Side-chain swaps in a nanobody designed against a bacterial retroviral aspartyl protease

Target, a retroviral aspartyl protease from bacteria: MGRIFKEIEIEGQPAMALFDSGATYTYVRSPLVSNAARKSVARPVHVLLGGKDVEIRELCIVDGKIEGLDFFTDAVPLDEIGQADGHKLDAIIGATTMEHWEIKLDPKNLELDLEGLKRREFTEF

Starting nanobody (VHH): QVQLQESGGGLVQAGGSLRLSCAASGSTTGSFAMGWYRQAPGKEREFVAAISLTGFTKYRDSVKGRFTISRDNAKNTVYLQMNSLKPEDTAVYYCAASPYWDPDNMDYWGQGTQVTVSS

Here is the predicted structure of the unmutated complex.
Amino acid sequence: MGRIFKEIEIEGQPAMALFDSGATYTYVRSPLVSNAARKSVARPVHVLLGGKDVEIRELCIVDGKIEGLDFFTDAVPLDEIGQADGHKLDAIIGATTMEHWEIKLDPKNLELDLEGLKRREFTEF
Amino acid sequence: QVQLQESGGGLVQAGGSLRLSCAASGSTTGSFAMGWYRQAPGKEREFVAAISLTGFTKYRDSVKGRFTISRDNAKNTVYLQMNSLKPEDTAVYYCAASPYWDPDNMDYWGQGTQVTVSS
Repeated sequence: MGRIFKEIEIEGQPAMALFDSGATYTYVRSPLVSNAARKSVARPVHVLLGGKDVEIRELCIVDGKIEGLDFFTDAVPLDEIGQADGHKLDAIIGATTMEHWEIKLDPKNLELDLEGLKRREFTEF
Repeated sequence: QVQLQESGGGLVQAGGSLRLSCAASGSTTGSFAMGWYRQAPGKEREFVAAISLTGFTKYRDSVKGRFTISRDNAKNTVYLQMNSLKPEDTAVYYCAASPYWDPDNMDYWGQGTQVTVSS
């Protein structure tokens, strides 16, 4: 079972992204979201990202595209995210974003199931 | 650890065309972004065009519509088709590559190929 890396668009720019169901939050490299408004959170959150302590003090809302399909998400801007399997990362797409858009991982085939994202319909309750 | 080799430069009359090629070898993940830059004598190096792995492109405004960047991922090669050339396009053209999409800060550079456009 391999990791799923995919070029996506974030704020109109190409971005190398890791789709990681083990990450709660979505992270983006700060240069990609330099024009997005940022919101300071009232109480910072600490996470371990790749074994390093990261303090989440700000969020932004970003627009993106996966295989031409539009999505939006809250995201944590970071100056550096790191690399995995030789890929330097512009983004990590986390579990909350994938659940929001019903994006499912197929690790056997290294593919995404984007049928939920295509539908853009949600049942509340 | 990407090595870049440009080819295709030369002398051409104004209004003419040239096609530049740049073959990359080494780390395959080091060339997510590939691009072309140019430097005329006495001027700073300037961005011309860049392309991502899946074909997202960006162009300097002054070449948009005349130049086309493309890539062949099987050959790890990027191309610049230059049409409607002007004397102002005269420069050394450099190929560049980077593991990030960051046209202002590319990691790897070729040696350059001369393009001369006569009036």

The site lay on the target's strands, around Glu7 and Pro14 to Met16, and extended to Arg29 and the loop carrying Gly86 to Lys88. The binder's CDR2 and Phe32 of CDR1 faced the strands, Thr29 of CDR1 met the loop, and CDR3 reached both. Residues are numbered sequentially along each chain, not by an antibody scheme.

All structures and effects were computed by predicting the complex and rating its interface; none was measured. Each mutant was compared with its parent, the best design up to that point.

1. D107T, in CDR3, left predicted affinity about the same. The binder's Asp107 had formed a salt bridge with target Lys88, whereas threonine made no consistent contact. This charge pair apparently contributed little, as is common for salt bridges exposed to water, and the parent kept Asp107.

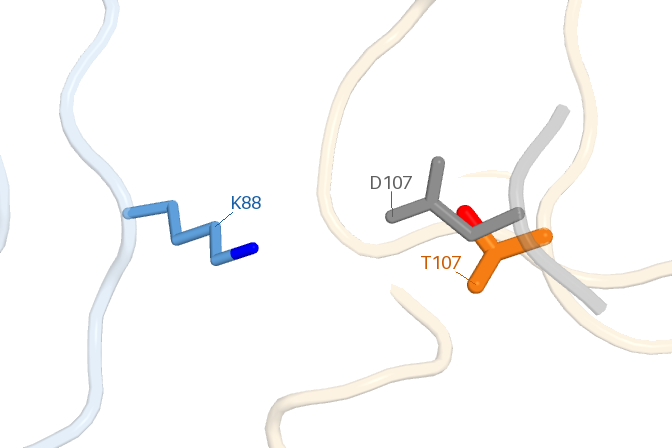
D107T beside target Lys88, with the old side chain in gray, the new one in orange and the target in blue. Dashes in these pictures mark polar contacts in a single prediction; the text goes by what most predictions agree on, which may be fewer bonds.

2. P99E, also in CDR3, was predicted to improve binding. Proline had rested against target Lys88; glutamate preserved that contact and added a salt bridge. Its methylene groups can lie along a lysine while its carboxylate meets the amino group, which probably explained the gain. This mutant became the parent.

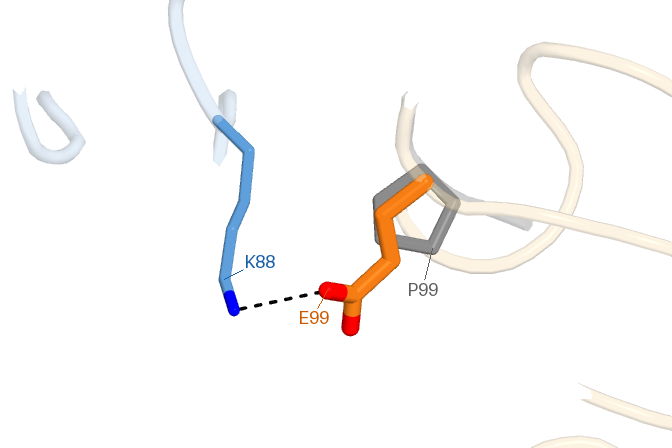
P99E with target Lys88.

3. With S52E, in CDR2, predicted affinity decreased sharply. Ser52 had hydrogen-bonded to target Glu7 and packed against Pro14, but the mutant could not be placed reliably on the target. A longer, negatively charged side chain would plausibly both crowd this spot and repel Glu7. Serine stayed.

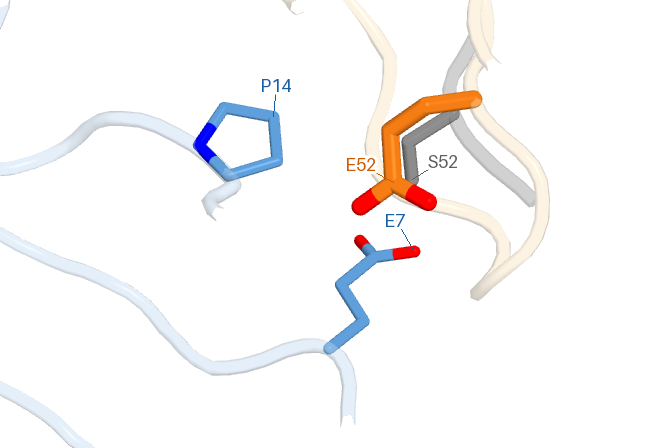
S52E laid onto the parent's pose, with target Glu7 and Pro14.

4. The CDR3 mutant Y100W ranked lower. In the parent, Tyr100 lay against target Arg29, Lys88 and Asp90. Tryptophan kept the first two contacts and lost the third, while the binder's Thr29 picked up a contact with target His87. The larger double ring may have fitted less well among these residues, and the swap was dropped.

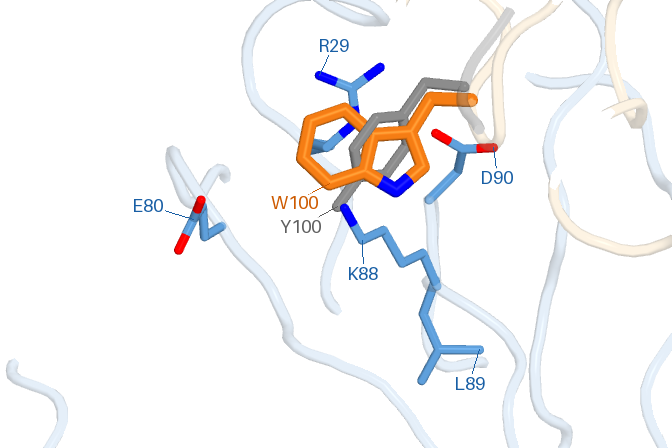
Y100W among target residues including Arg29, Lys88 and Asp90.

5. F56I, in CDR2, was predicted to impair binding. The parent's Phe56 covered target Glu9, Gly12 and Pro14, whereas isoleucine reached only Glu9 and Pro14. Both side chains are hydrophobic, so shape was the likelier cause: a flat ring can spread over proline and exposed backbone more broadly than a short, branched chain. Phe56 was retained.

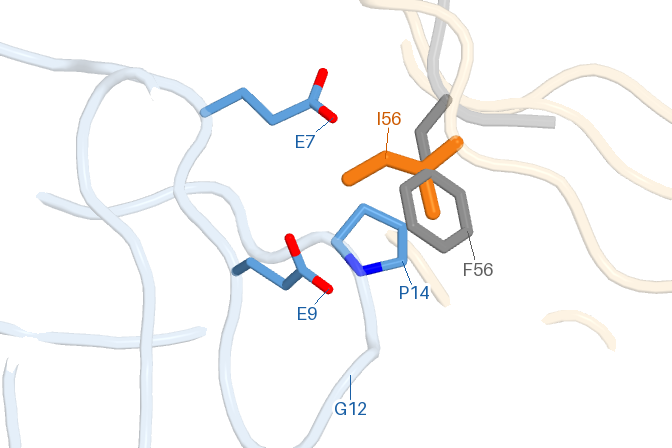
F56I with target Glu7, Glu9, Gly12 and Pro14.

6. F56G, at the same position, ranked far lower than the parent. Glycine left no side chain to cover target Glu9, Gly12 and Pro14, and the prediction gave no dependable arrangement of the complex. Together with the isoleucine mutant, this suggested that a smaller hydrophobic group did part of the ring's work and that removing it altogether cost much more. The parent was unchanged.

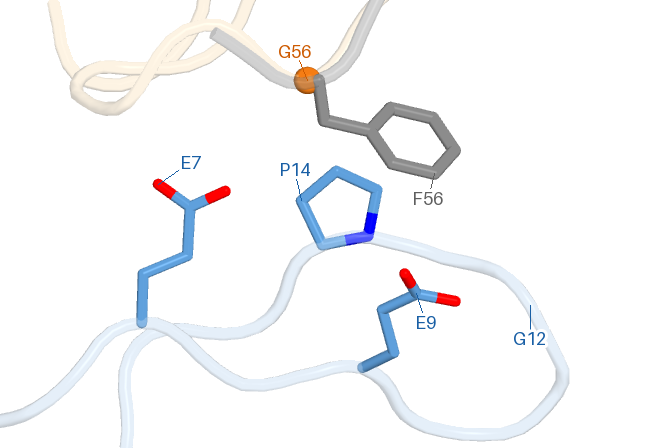
F56G with target Glu7, Glu9, Gly12 and Pro14.

7. The swap F32Y, in CDR1, decreased predicted affinity. Phe32 had packed against target Glu7, Pro14, Ala15 and Met16. Tyrosine gained a hydrogen bond to Glu7 but lost touch with Pro14 and Ala15, and the backbones of binder Leu53 and Thr54 lost their own hydrogen bonds to Glu7. Accommodating the hydroxyl seems to have disturbed more than the new bond repaid, so phenylalanine remained.

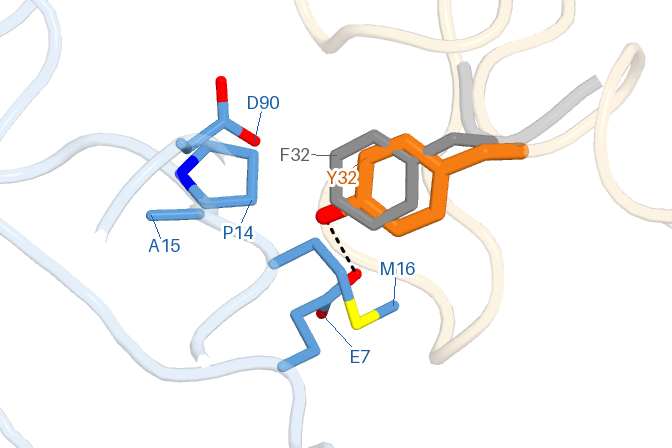
F32Y with target residues including Glu7, Pro14, Ala15 and Met16.

8. Y100F, in CDR3, increased predicted affinity. Phenylalanine touched target Arg29, Lys88 and Asp90 just as tyrosine had, while the binder's Thr29 lost its hydrogen bond to the backbone of target Gly86. These contacts did not explain the gain, although they implied that the hydroxyl was dispensable. Phe100 joined Glu99 in the new parent.

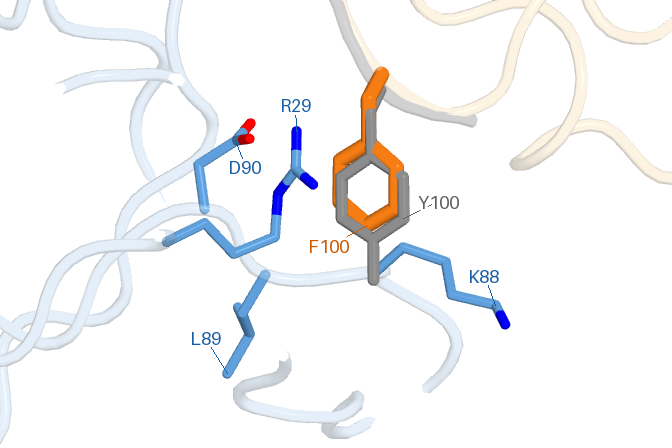
Y100F with target Arg29, Lys88, Leu89 and Asp90.

9. W101Y, at the next CDR3 position, was predicted to impair binding severely. Trp101 had lain against target Pro14, and with tyrosine no convincing binding mode emerged. Proline rings pack well on aromatic faces, and the broad indole probably supplied a surface that a single ring could not. The swap was not kept.

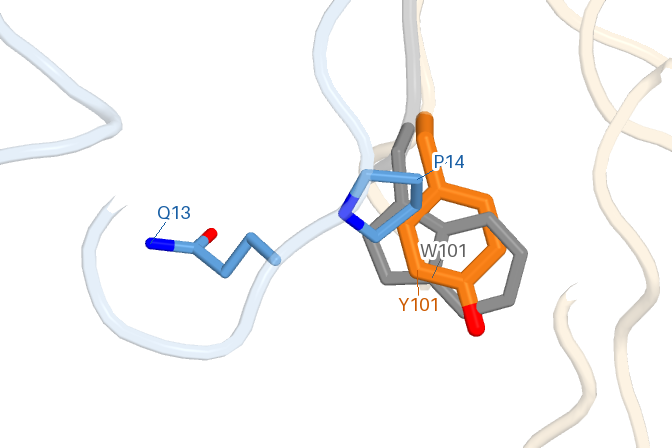
W101Y with target Gln13 and Pro14.

10. The CDR2 mutant S52I ranked far lower. Isoleucine has no hydroxyl to replace the hydrogen bond from serine to target Glu7, and the nanobody's placement became uncertain. Because this side chain is uncharged, repulsion alone could not account for the sensitivity of position 52. Added bulk beside target Pro14, the missing bond, or both were more likely, and Ser52 was retained.

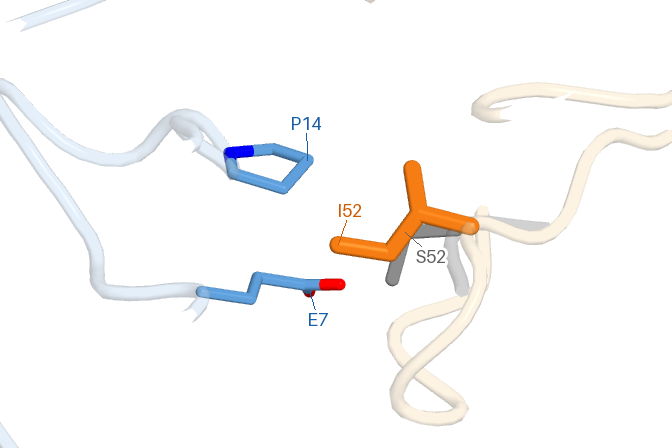
S52I superimposed on the parent's pose, with target Glu7 and Pro14.

11. T29F, in CDR1, brought a large decrease in predicted affinity. Threonine in the parent and phenylalanine in the mutant both packed against target Gly86, so the contacts offered no explanation. The parent kept Thr29.

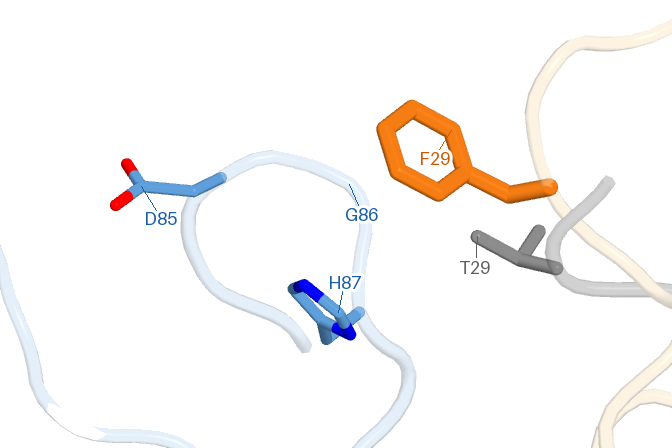
T29F beside target Asp85, Gly86 and His87.

12. S52Y, in CDR2, was predicted to impair binding greatly, and no reliable complex was obtained. Tyrosine carries a hydroxyl, as serine does, but at the far end of a large ring, where it presumably could not reproduce the bond to target Glu7. All three replacements for Ser52 were larger than it, consistent with a tight space between target Glu7 and Pro14. Serine again stayed.

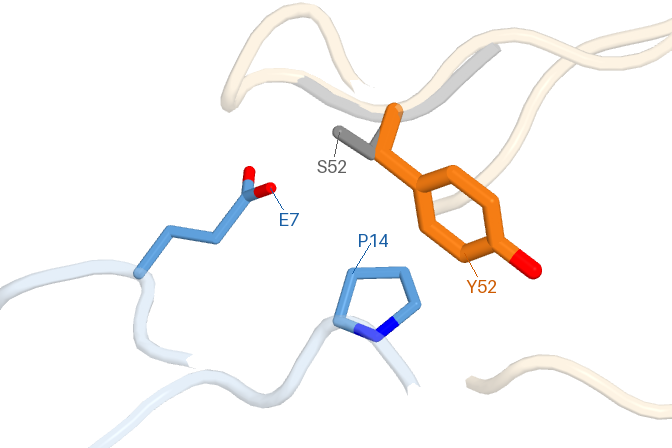
S52Y laid onto the parent's pose, with target Glu7 and Pro14.

13. With W101V, in CDR3, the mutant ranked far below the parent. The indole that had covered target Pro14 gave way to a small branched group, and the nanobody had no well-defined position on the target. Since neither an aromatic nor an aliphatic substitute served, the size and shape of tryptophan appeared to matter, and Trp101 remained.

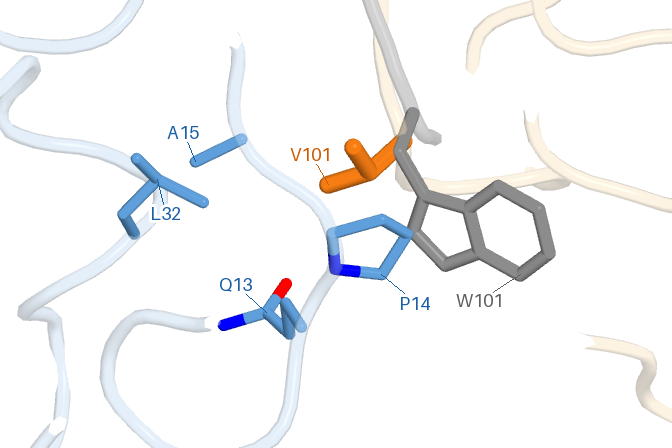
W101V superimposed on the parent's pose, with target Gln13, Pro14, Ala15 and Leu32.

14. T54G, in CDR2, ranked higher. Thr54 had packed against target Glu7 and hydrogen-bonded to it through both side chain and backbone. Glycine kept only the backbone bond, and the neighboring Leu53 lost its backbone bond to Glu7, so the contacts did not account for the gain. Glycine may have eased the loop's turn, since it allows backbone angles that are unfavorable for threonine. The swap was carried forward.

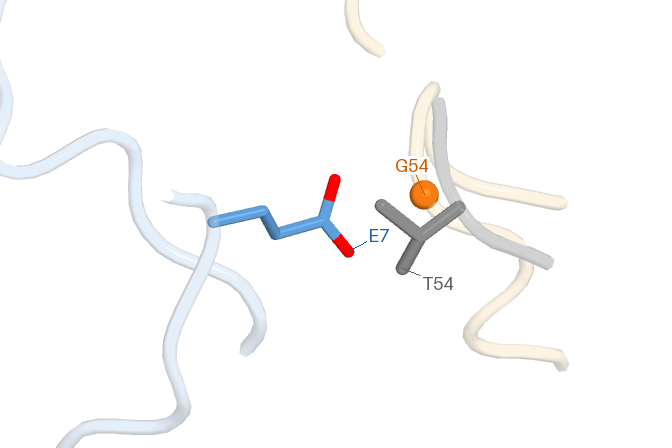
T54G with target Glu7.

15. F32V, in CDR1, decreased predicted affinity steeply. Where Phe32 had spanned target Glu7, Pro14, Ala15 and Met16, valine made no lasting contact, probably because it was too short to reach them. Like tyrosine, it lost the packing against Pro14 and Ala15. The parent stood.

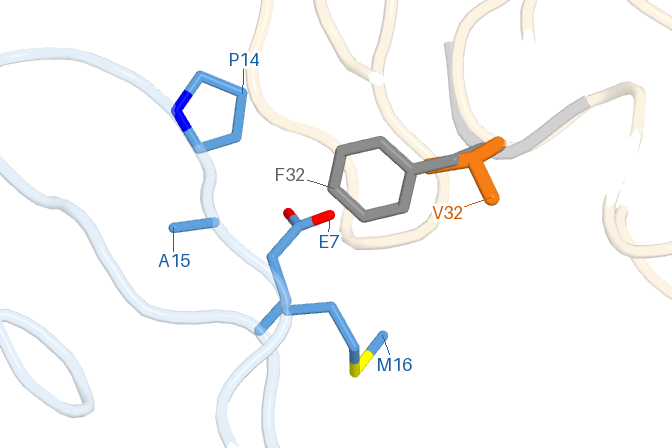
F32V with target Glu7, Pro14, Ala15 and Met16.

The best design of the series carried P99E/Y100F/T54G. It ranked far higher than the starting nanobody, and its interface was predicted with confidence.

Final nanobody: QVQLQESGGGLVQAGGSLRLSCAASGSTTGSFAMGWYRQAPGKEREFVAAISLGGFTKYRDSVKGRFTISRDNAKNTVYLQMNSLKPEDTAVYYCAASEFWDPDNMDYWGQGTQVTVSS

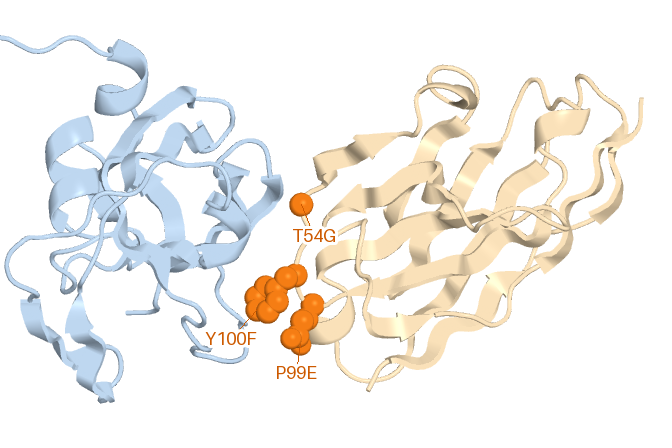
The final complex, with the target in pale blue, the binder in pale orange and the P99E/Y100F/T54G swaps as orange spheres.

The predictions favored a binder that surrounded target Pro14 with aromatic side chains: phenylalanine at 32, which also reached Glu7, Ala15 and Met16; phenylalanine at 56, which also reached Glu9; and tryptophan at 101. Beside target Glu7 they favored small residues, with Ser52 hydrogen-bonding through its side chain and Gly54 through its backbone. Around target Lys88, the preferred binder residues were a salt-bridging glutamate at 99 and a plain phenyl ring at 100, which also met Arg29 and Asp90. An acid at 107 made little difference in the starting design.

The changes to avoid, by the same predictions, were smaller side chains at binder positions 32, 56 and 101, a hydroxyl on the ring at 32, larger residues at 52, phenylalanine at 29 and tryptophan at 100. Overall, the modelled interface appeared to depend more on side chains of fitting size and shape than on additional hydrogen bonds.